# Reshaping a nanobody interface on UPF0235 protein KDB86_05025

A lone tryptophan marks one side of the binding site on the target, UPF0235 protein KDB86_05025 from Actinomycetota. The rest of the site combines hydrophobic strand residues with an arginine-rich loop. All structures and effects described here come from computation, and none from experiment.

Target sequence: MRFTIRVKPRSKRPFVGGSWGQDTLIVSVAAPAVDGKANAAVVAALSEALNVTLRQVHIVAGHRVRIKLIEVLDPPADLAARISELLVAAR

Starting nanobody: QVQLQESGGGLVQAGGSLRLSCAASGSISDDYLLTWYRQAPGKQREWVATMASDGSTFYASSVEGRFTLSRDNAKNTVYLQMNSLKPEDTAVYYCNLNSLSGEYWGQGTQVTVSS

Folding the sequences together gives this model.
């Protein structure tokens, strides 16, 4: 399963929630998003928010930019519903 | 605001080639993904290929080695060169731009590969 995220850098704490446009999930991390420094933090935040293992979460495209394409391998049956919940999460 | 205009679709025999274009009007931000999706009748939309703003390119396994992304920054245009086309490549192809200023979609261009 693939979906797009927008990385919000330099946040006080990790958070996964909200949308940019209709279907781009926002992932907030403390690290800068550019040059790939936030990638481990992004993978960790998604693993926790989606209740999947770190090994299931891959950045497919956008490793060095703030807009990333994510793939979850062997997705649990509820993954699409969980992403939909996160897209509309209030801040 | 950014508007996307796709072109280059059409009818081609299997084994043939087409080049799709996605031209952006207006200024594109420093960070973006430009993605080609395709949708065949009765199927879900499928990821095809992505170019990131740093020039890196990524392909679905079904098209890798046959399709190639390139861009012309002077024209704000990304190209999808499609070679060795198969009937299974028949779909409406959409370009999508995800940038820090917003998400934008083209209207789609039909690609039909006859057997």
């Amino acid at each position: 399963m693939r979906f797009t995220i927008r990385v919000k850098p330099r946040s006080k704490r990790p958070f996964v929630g909200g949308s940019w446009g209709q279907d781009t999930l926002i992932v907030s991390v403390a690290a800068p998003a550019v040059d790939g420094k936030a990638n481990a933090a992004v993978v960790a935040a998604l693993s926790e928010a989606l209740n999947v293992t770190l090994r299931q979460v891959h950045i497919v495209a956008g490793h060095r930019v703030r807009i990333k394409l994510i793939e979850v391998l062997d997705p649990p049956a509820d993954l699409a519903a969980r992403i939909s919940e996160l897209l509309v999460a209030a801040r | 605001q950014v508007q996307l205009q796709e072109s280059g679709g059409g009818l081609v025999q299997a084994g043939g080639s087409l080049r799709l274009s996605c031209a952006a009007s207006g200024s594109i931000s420093d960070d973006y993904l430009l993605t080609w999706y395709r949708q065949a009748p009765g199927k879900q939309r499928e990821w095809v290929a992505t170019m990131a703003s740093d020039g890196s390119t990524f392909y679905a396994s079904s098209v890798e080695g046959r399709f190639t992304l390139s861009r012309d920054n002077a024209k704000n245009t990304v190209y999808l060169q499609m070679n060795s086309l198969k009937p299974e490549d028949t779909a409406v192809y959409y370009c999508n731009l995800n940038s820090l200023s917003g998400e934008y979609w083209g209207q789609g261009t039909q690609v039909t590969v006859s057997s």

Residues are numbered sequentially along each chain, without an antibody numbering scheme. Each trial changes the template, meaning the best nanobody so far, and is judged against it. Target residues are labelled as such; all others belong to the binder.

## CDR2 and the hydrophobic strands

Trial 1 combines Ala52Ser in CDR2 with Gly102Trp in CDR3. Ala52 only grazes target Gly62, and Gly102 target Trp20. Carrying both changes, the binder forms a predicted interaction that roughly matches the template's, so the template stays. Ser52 also brushes target Val65, but both positions remain peripheral, which may explain their tolerance.

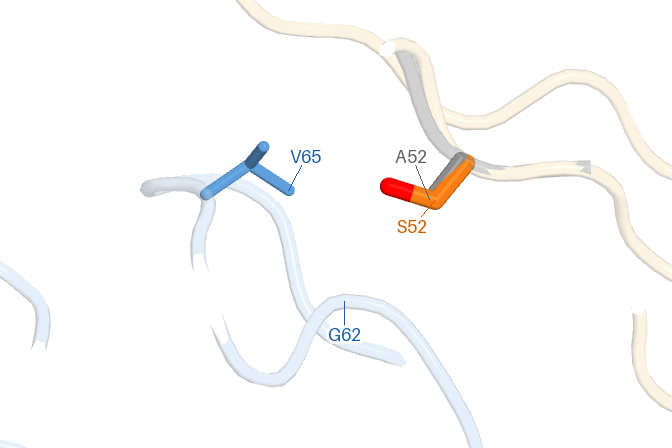
Ala52Ser near target Gly62 and Val65, with the old side chain gray, the new one orange and target residues blue. Only one of the repeated predictions is pictured each time, with dashes for its possible hydrogen bonds; the text counts only contacts that most of the models share.

Trial 2 makes Thr50Leu and Phe58Leu. Thr50 rests on target Ala61, and Phe58 covers target Val60, Ala61 and His63. After these changes, the predicted affinity is far lower. No reliable binding arrangement emerges; the leucines may be the wrong shape for this surface despite being hydrophobic.

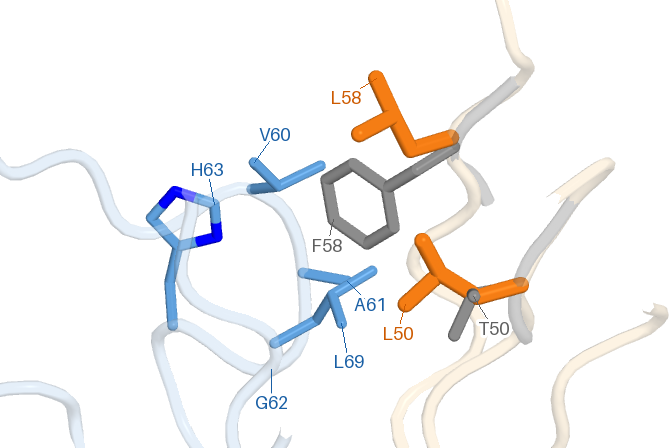
Thr50Leu and Phe58Leu overlaid on the template's pose, by target Val60, Ala61 and His63.

Trial 3 pairs Leu33Lys in CDR1 with Leu100Phe in CDR3. Leu33 lies against target Ile67, Lys68 and Leu69, and Leu100 against target Arg66 and Ile67. In this variant, the modelled interaction is greatly weakened. Its placement is uncertain, and either a charge on the hydrophobic strand or a bulky ring beside it could be responsible.

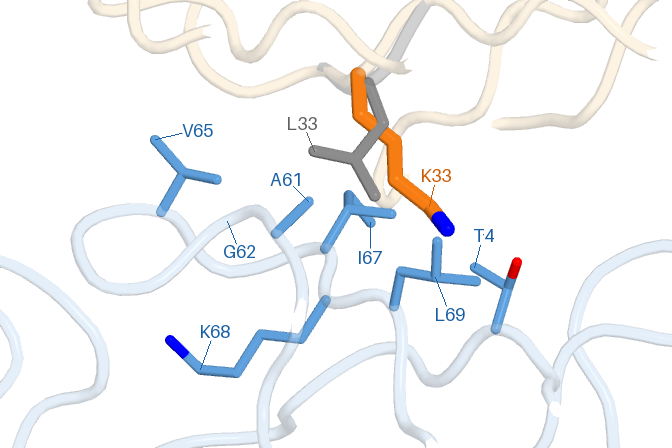
Leu33Lys overlaid on the template's pose, facing target Ile67, Lys68 and Leu69.

## Polar contacts and the patch around target Val60

Trial 4 introduces Asp31Val and Asn98Gly. Asp31 touches target Val65 and holds target Arg66 through a salt bridge and a hydrogen bond to its backbone. Asn98 sits against target Thr4 and Ile67 and hydrogen-bonds to target Thr24. The bottom line is much poorer predicted binding. The binder finds no convincing position, plausibly because neither replacement side chain can make these polar bonds.

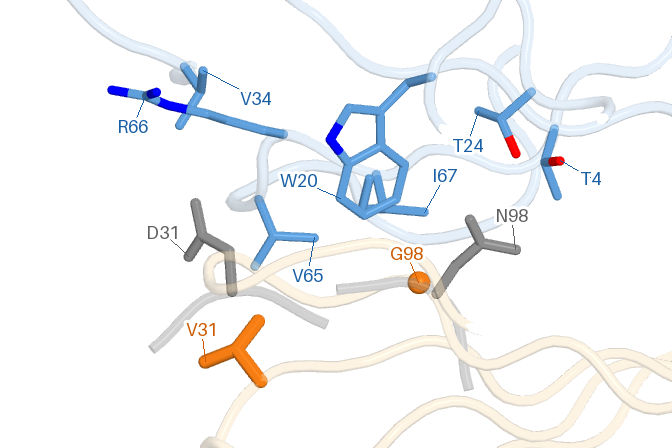
Asp31Val and Asn98Gly with target Thr4, Thr24, Val65, Arg66 and Ile67.

Trial 5 tests Phe58Trp, on target Val60, Ala61 and His63, with Gly102Ser at the edge of target Trp20. Carrying these changes, the binder forms a far weaker predicted interaction than the template. Trp58 keeps the old contacts, adds target Gly62 and hydrogen-bonds to the backbone of target Val60, while Ser102 stays marginal. The contacts do not explain the loss.

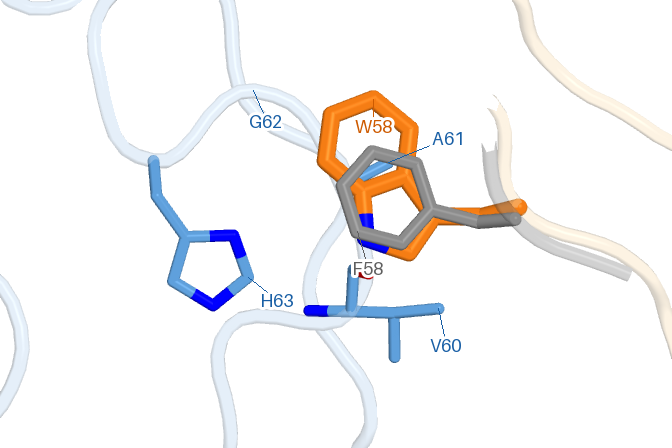
Phe58Trp beside target Val60, Ala61, Gly62 and His63.

Trial 6 changes the same phenylalanine through Phe58Ile and adds Ser101Asp, where the serine skims target Trp20. Afterwards, the computed affinity is much lower. The binder adopts a different pose, with Ile58 against target Arg2, Phe3 and Leu69 and Asp101 making no lasting contact. The pair apparently fails to support the original arrangement.

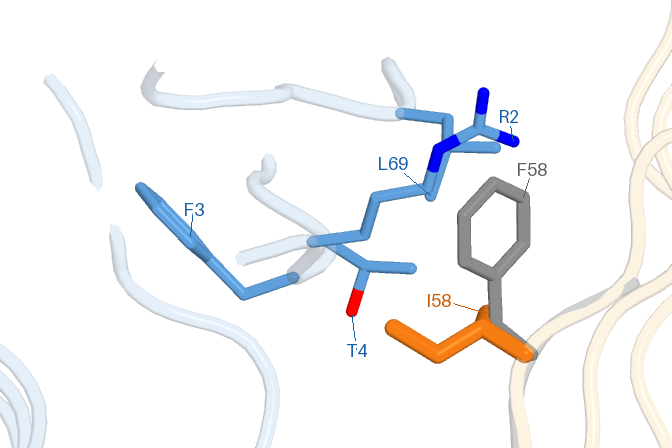
Phe58Ile with the template overlaid on the new pose, near target Arg2, Phe3 and Leu69.

## The arginine-rich loop and CDR3

Trial 7 brings in Asp54Tyr and Gly102Tyr. Asp54 lightly touches target Arg64 and Val65, and Gly102 borders target Trp20. In this variant, the predicted interaction is sharply weakened. No dependable pose is found. Since position 102 accepts a large ring in trial 1, suspicion falls on losing the small acid beside a basic loop.

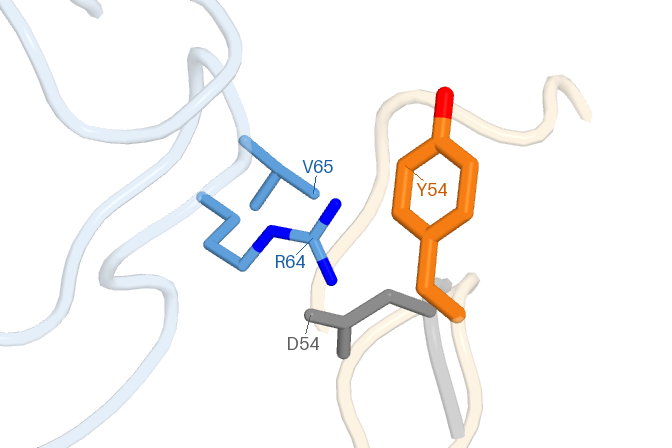
Asp54Tyr overlaid on the template's pose, next to target Arg64 and Val65.

Trial 8 joins Asn98Gly to Ser99Asp. Asn98 contacts target Thr4, Thr24 and Ile67, while Ser99 makes a backbone hydrogen bond with target Trp20. The net result is far poorer predicted binding. The complex is again ill-defined; glycine may loosen CDR3, and the added charge may disturb it.

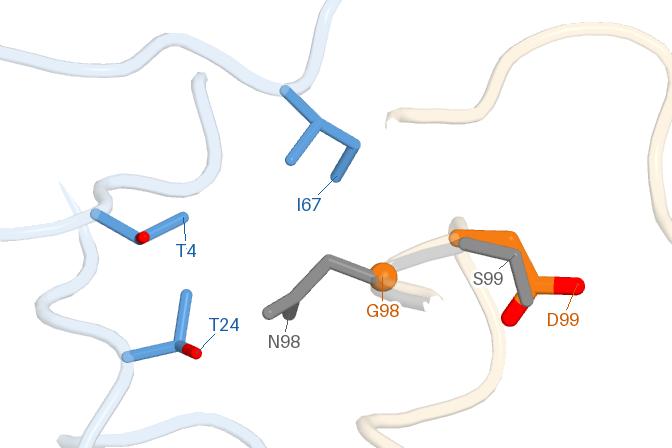
Asn98Gly and Ser99Asp overlaid on the template's pose, with target Thr4, Thr24 and Ile67.

Trial 9 makes Asp54Phe, near target Arg64 and Val65, and Leu100Arg, where the leucine leans on target Arg66 and Ile67. With this pair, the binder's modelled interaction is much weaker than the template's. It has no trustworthy placement. Removing an acid and adding a base near the target's arginines probably works against charge complementarity.

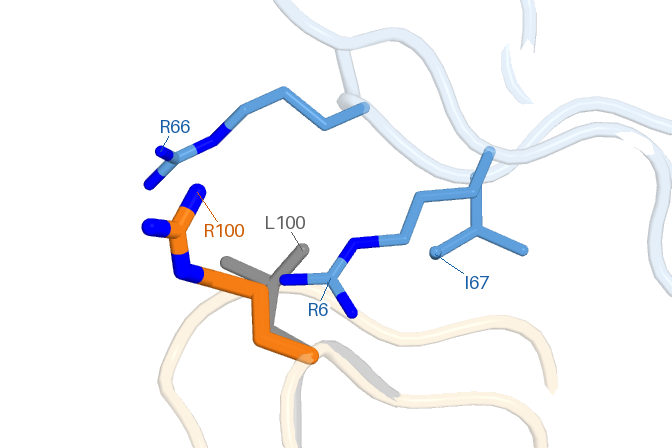
Leu100Arg overlaid on the template's pose, among target Arg6, Arg66 and Ile67.

## Around target Trp20 and across to CDR2

Trial 10 combines Gly102Phe with Glu103His. Gly102 just reaches target Trp20, and Glu103 loosely borders the target stretch from Trp20 to Thr24. After these changes, the predicted affinity is higher, and this variant becomes the template. Both new residues touch only lightly, but Asn98 gains a hydrogen bond to target Trp20. CDR3 may settle better, and losing an acid near target Asp23 could help.

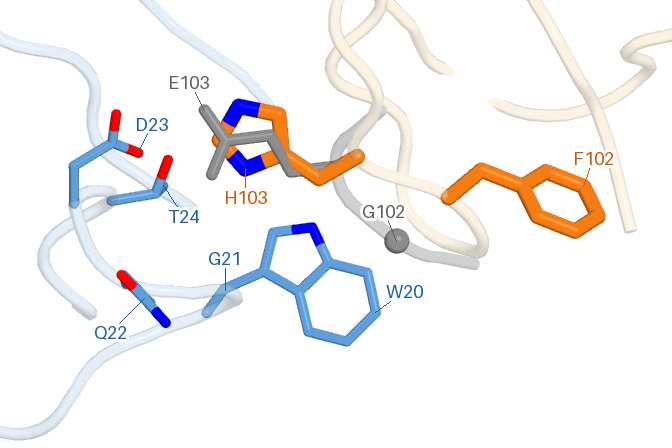
Gly102Phe and Glu103His beside the target stretch from Trp20 to Thr24.

Trial 11 tries Asp31Glu, at the salt bridge to target Arg66, and Asp54Ser, on the fringe of target Arg64 and Val65. In this variant, the computed interaction is severely weakened. No pose can be assigned with confidence. Glutamate keeps the charge but lengthens the reach, and serine drops the charge, so either could upset the fit to the loop.

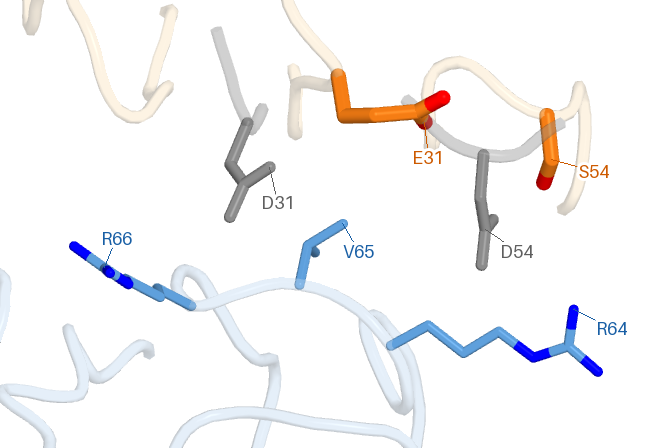
Asp31Glu and Asp54Ser with target Arg64, Val65 and Arg66.

Trial 12 pairs Phe58Asn with His103Ile. Phe58 covers target Val60, Ala61 and His63, while His103 has only glancing contacts around target Trp20. The bottom line is greatly improved predicted binding, and both changes enter the template. Asn58 hydrogen-bonds to target Arg2 while still touching target Val60, and Ile103 nestles against target Trp20.

The neighbours rearrange too. Thr50 moves from target Ala61 to target Leu69, Ala52 meets target Ala61, and Asp54 meets target Gly62. Trp47 leaves target Val60, and Asn98 leaves target Ile67. A smaller, polar residue at 58 may let CDR2 sit closer while isoleucine supplies a nonpolar partner for the tryptophan, though their contributions cannot be separated.

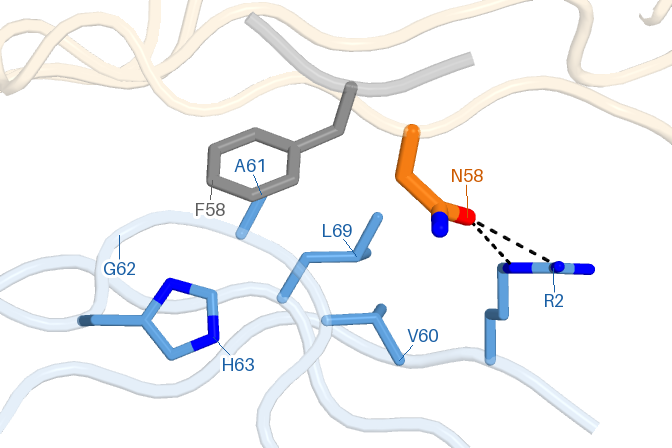
Phe58Asn with target Arg2, Val60, Ala61 and His63.

## Along the target loop from Gly62 to Arg66

Trial 13 introduces Ala52Ile and Asp54Glu. Ala52 now rests on target Ala61. Asp54 lies against target Gly62, Arg64 and Val65 and hydrogen-bonds to the backbone of target His63 and Arg64. Carrying these changes, the binder forms a far weaker predicted interaction. Its position is unresolved, suggesting that this close fit leaves little room for larger side chains.

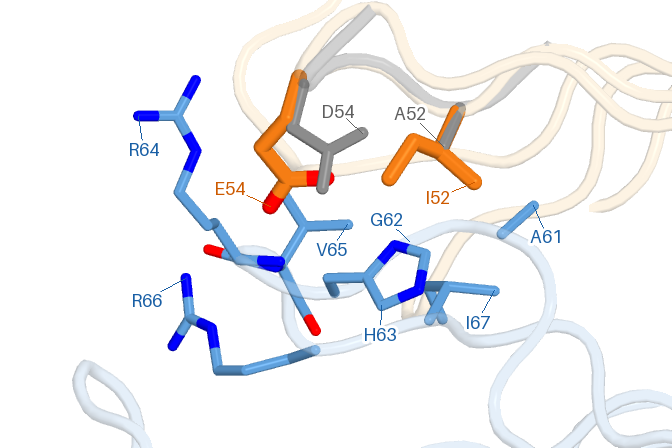
Ala52Ile and Asp54Glu overlaid on the template's pose, along target Ala61 to Val65.

Trial 14 combines Asp31Glu, opposite target Val65 and Arg66, with Asn58Leu, where the asparagine bonds to target Arg2. After these changes, the expected affinity is much lower. Glu31 reproduces the aspartate's contacts. Leu58 still touches target Val60 but cannot make the hydrogen bond, and Ala52 leaves target Ala61, making position 58 the likelier cause.

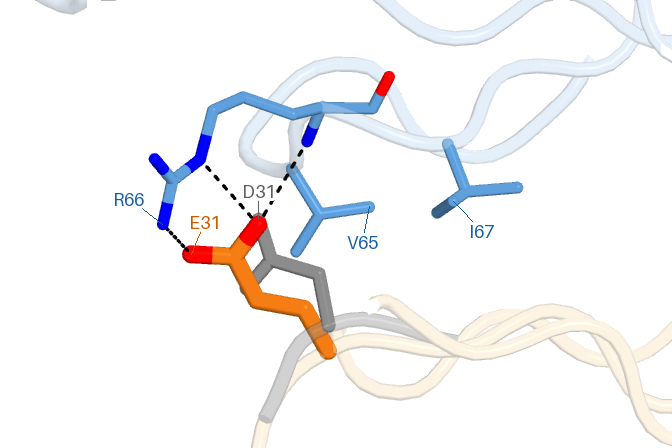
Asp31Glu facing target Val65, Arg66 and Ile67.

Trial 15 repeats Asp54Phe and Leu100Arg on the current template. Here Asp54 grips the target loop's backbone, and Leu100 lies against target Arg6, Arg66 and Ile67, with a backbone hydrogen bond to that Arg6. In this variant, the modelled interaction is greatly weakened. No credible pose appears, consistent with lost hydrogen bonds and repulsion between arginines.

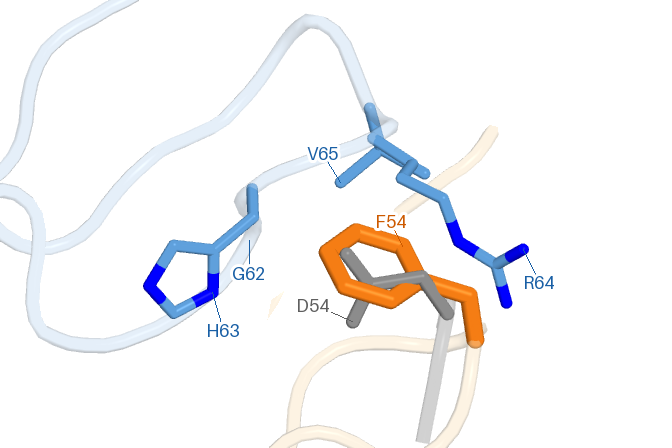
Asp54Phe overlaid on the template's pose, by target Gly62, His63, Arg64 and Val65.

Trial 16 makes Ser56Val and Ser99Glu. Ser56 hydrogen-bonds to the backbone of target Gly62, and Ser99 has its backbone bond with target Trp20. Overall, predicted binding is far poorer. The arrangement is uncertain; valine lacks serine's hydroxyl, and glutamate may be too long or too charged for its place.

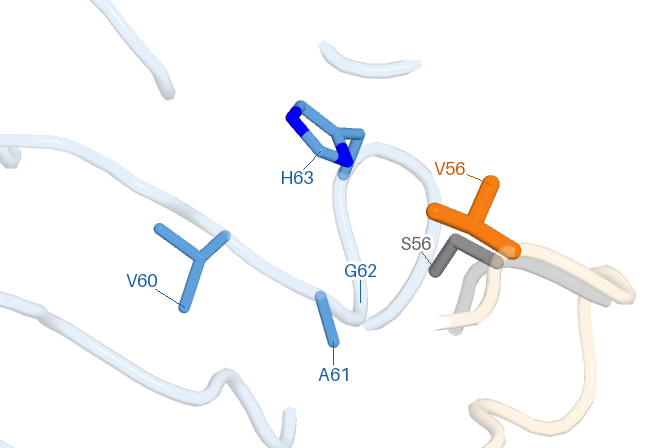
Ser56Val near target Val60, Ala61, Gly62 and His63.

## The margins of the interface

Trial 17 tests Thr57Pro and Phe102Trp, whose original residues only brush target Val60 and Trp20, respectively. With both, the binder's computed interaction is much weaker than the template's. Pro57 makes no steady contact and Trp102 stays peripheral. Asn58 gains a hydrogen bond to the backbone of target Val60 and Asn98 regains target Ile67, but Ala52 loses target Ala61, and Asp54 and Ser56 lose target Gly62. Proline may be distorting CDR2.

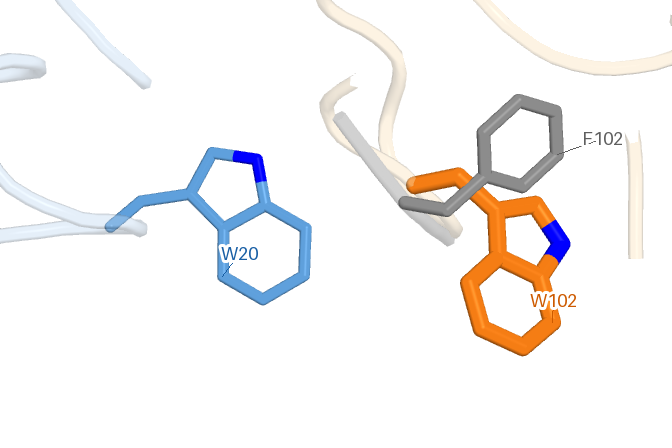
Phe102Trp next to target Trp20.

Trial 18 pairs Tyr32Lys with Ser99Thr. Tyr32 grazes target Ile67, and Ser99 bonds through the backbone with target Trp20. After these changes, the predicted affinity is far lower. Lys32 has no persistent contact, Thr99 keeps the bond, and Asn98 picks up target Ile67. These small shifts leave the size of the drop unexplained.

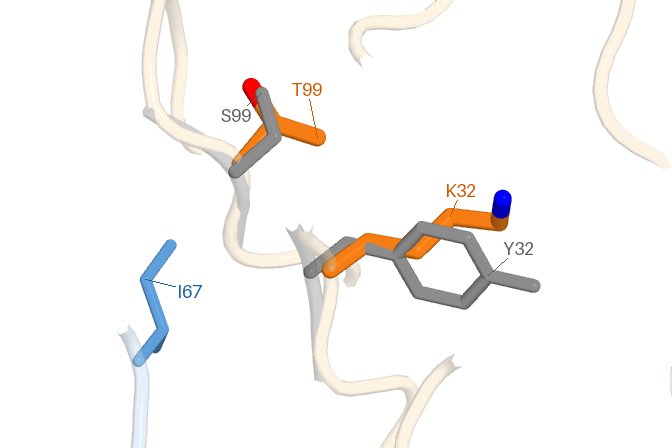
Tyr32Lys and Ser99Thr near target Ile67.

Trial 19 combines Asp31Ser, at the salt bridge to target Arg66, with Ser56Tyr, at the hydrogen bond to target Gly62. In this variant, the modelled interaction is markedly weakened. Ser31 merely skims target Thr4, and Tyr56 lands on target Val65 and Arg66. Leu33 gains target Ala61, while Thr50, Ala52 and Asp54 each lose contact with a partner. The new packing apparently cannot replace the polar bonds.

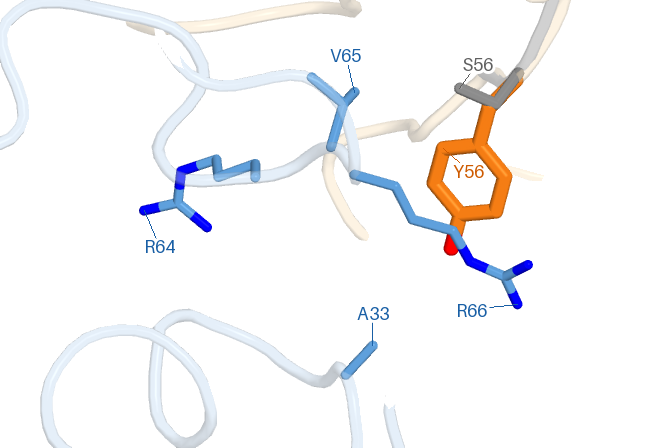
Ser56Tyr with the template overlaid on the new pose, near target Arg64, Val65 and Arg66.

## The whole interface

The best design is the template from trial 12, which differs from the start by Phe58Asn, Gly102Phe and Glu103Ile. Its interface is modelled with confidence, and its predicted binding is far stronger than the starting nanobody's.

Final nanobody: QVQLQESGGGLVQAGGSLRLSCAASGSISDDYLLTWYRQAPGKQREWVATMASDGSTNYASSVEGRFTLSRDNAKNTVYLQMNSLKPEDTAVYYCNLNSLSFIYWGQGTQVTVSS

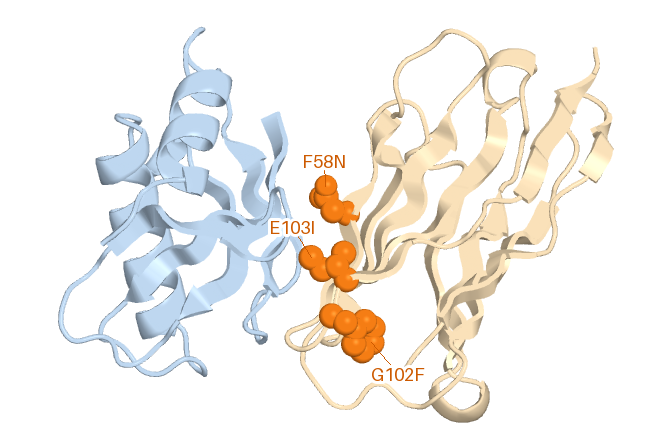
The final complex, with the target pale blue, the binder pale orange and the side chains that differ from the start as orange spheres.

Because changes come in pairs, preferences at single positions remain inferences. Along the target's basic loop, the predictions favor short polar side chains: Asp31 for target Arg66, and Asp54 and Ser56 for the loop's backbone. Nearby, they favor a small residue at 52 against target Ala61 and asparagine at 58 for target Arg2.

On the target strand from Ile67 to Leu69, the favored design keeps nonpolar contact through Leu33, Trp47, Thr50 and Leu100. Around target Trp20, it uses hydrogen bonds from Asn98 and Ser99, an aliphatic Ile103 and a peripheral Phe102.

The predictions argue against new positive charges at 32, 33 or 100, larger side chains at 54, 56 or 99, hydrophobic replacements at 58, proline at 57 and glycine at 98. Overall, they favor a compact, hydrogen-bonded fit to the loop, flanked by hydrophobic contact with the strand and the tryptophan.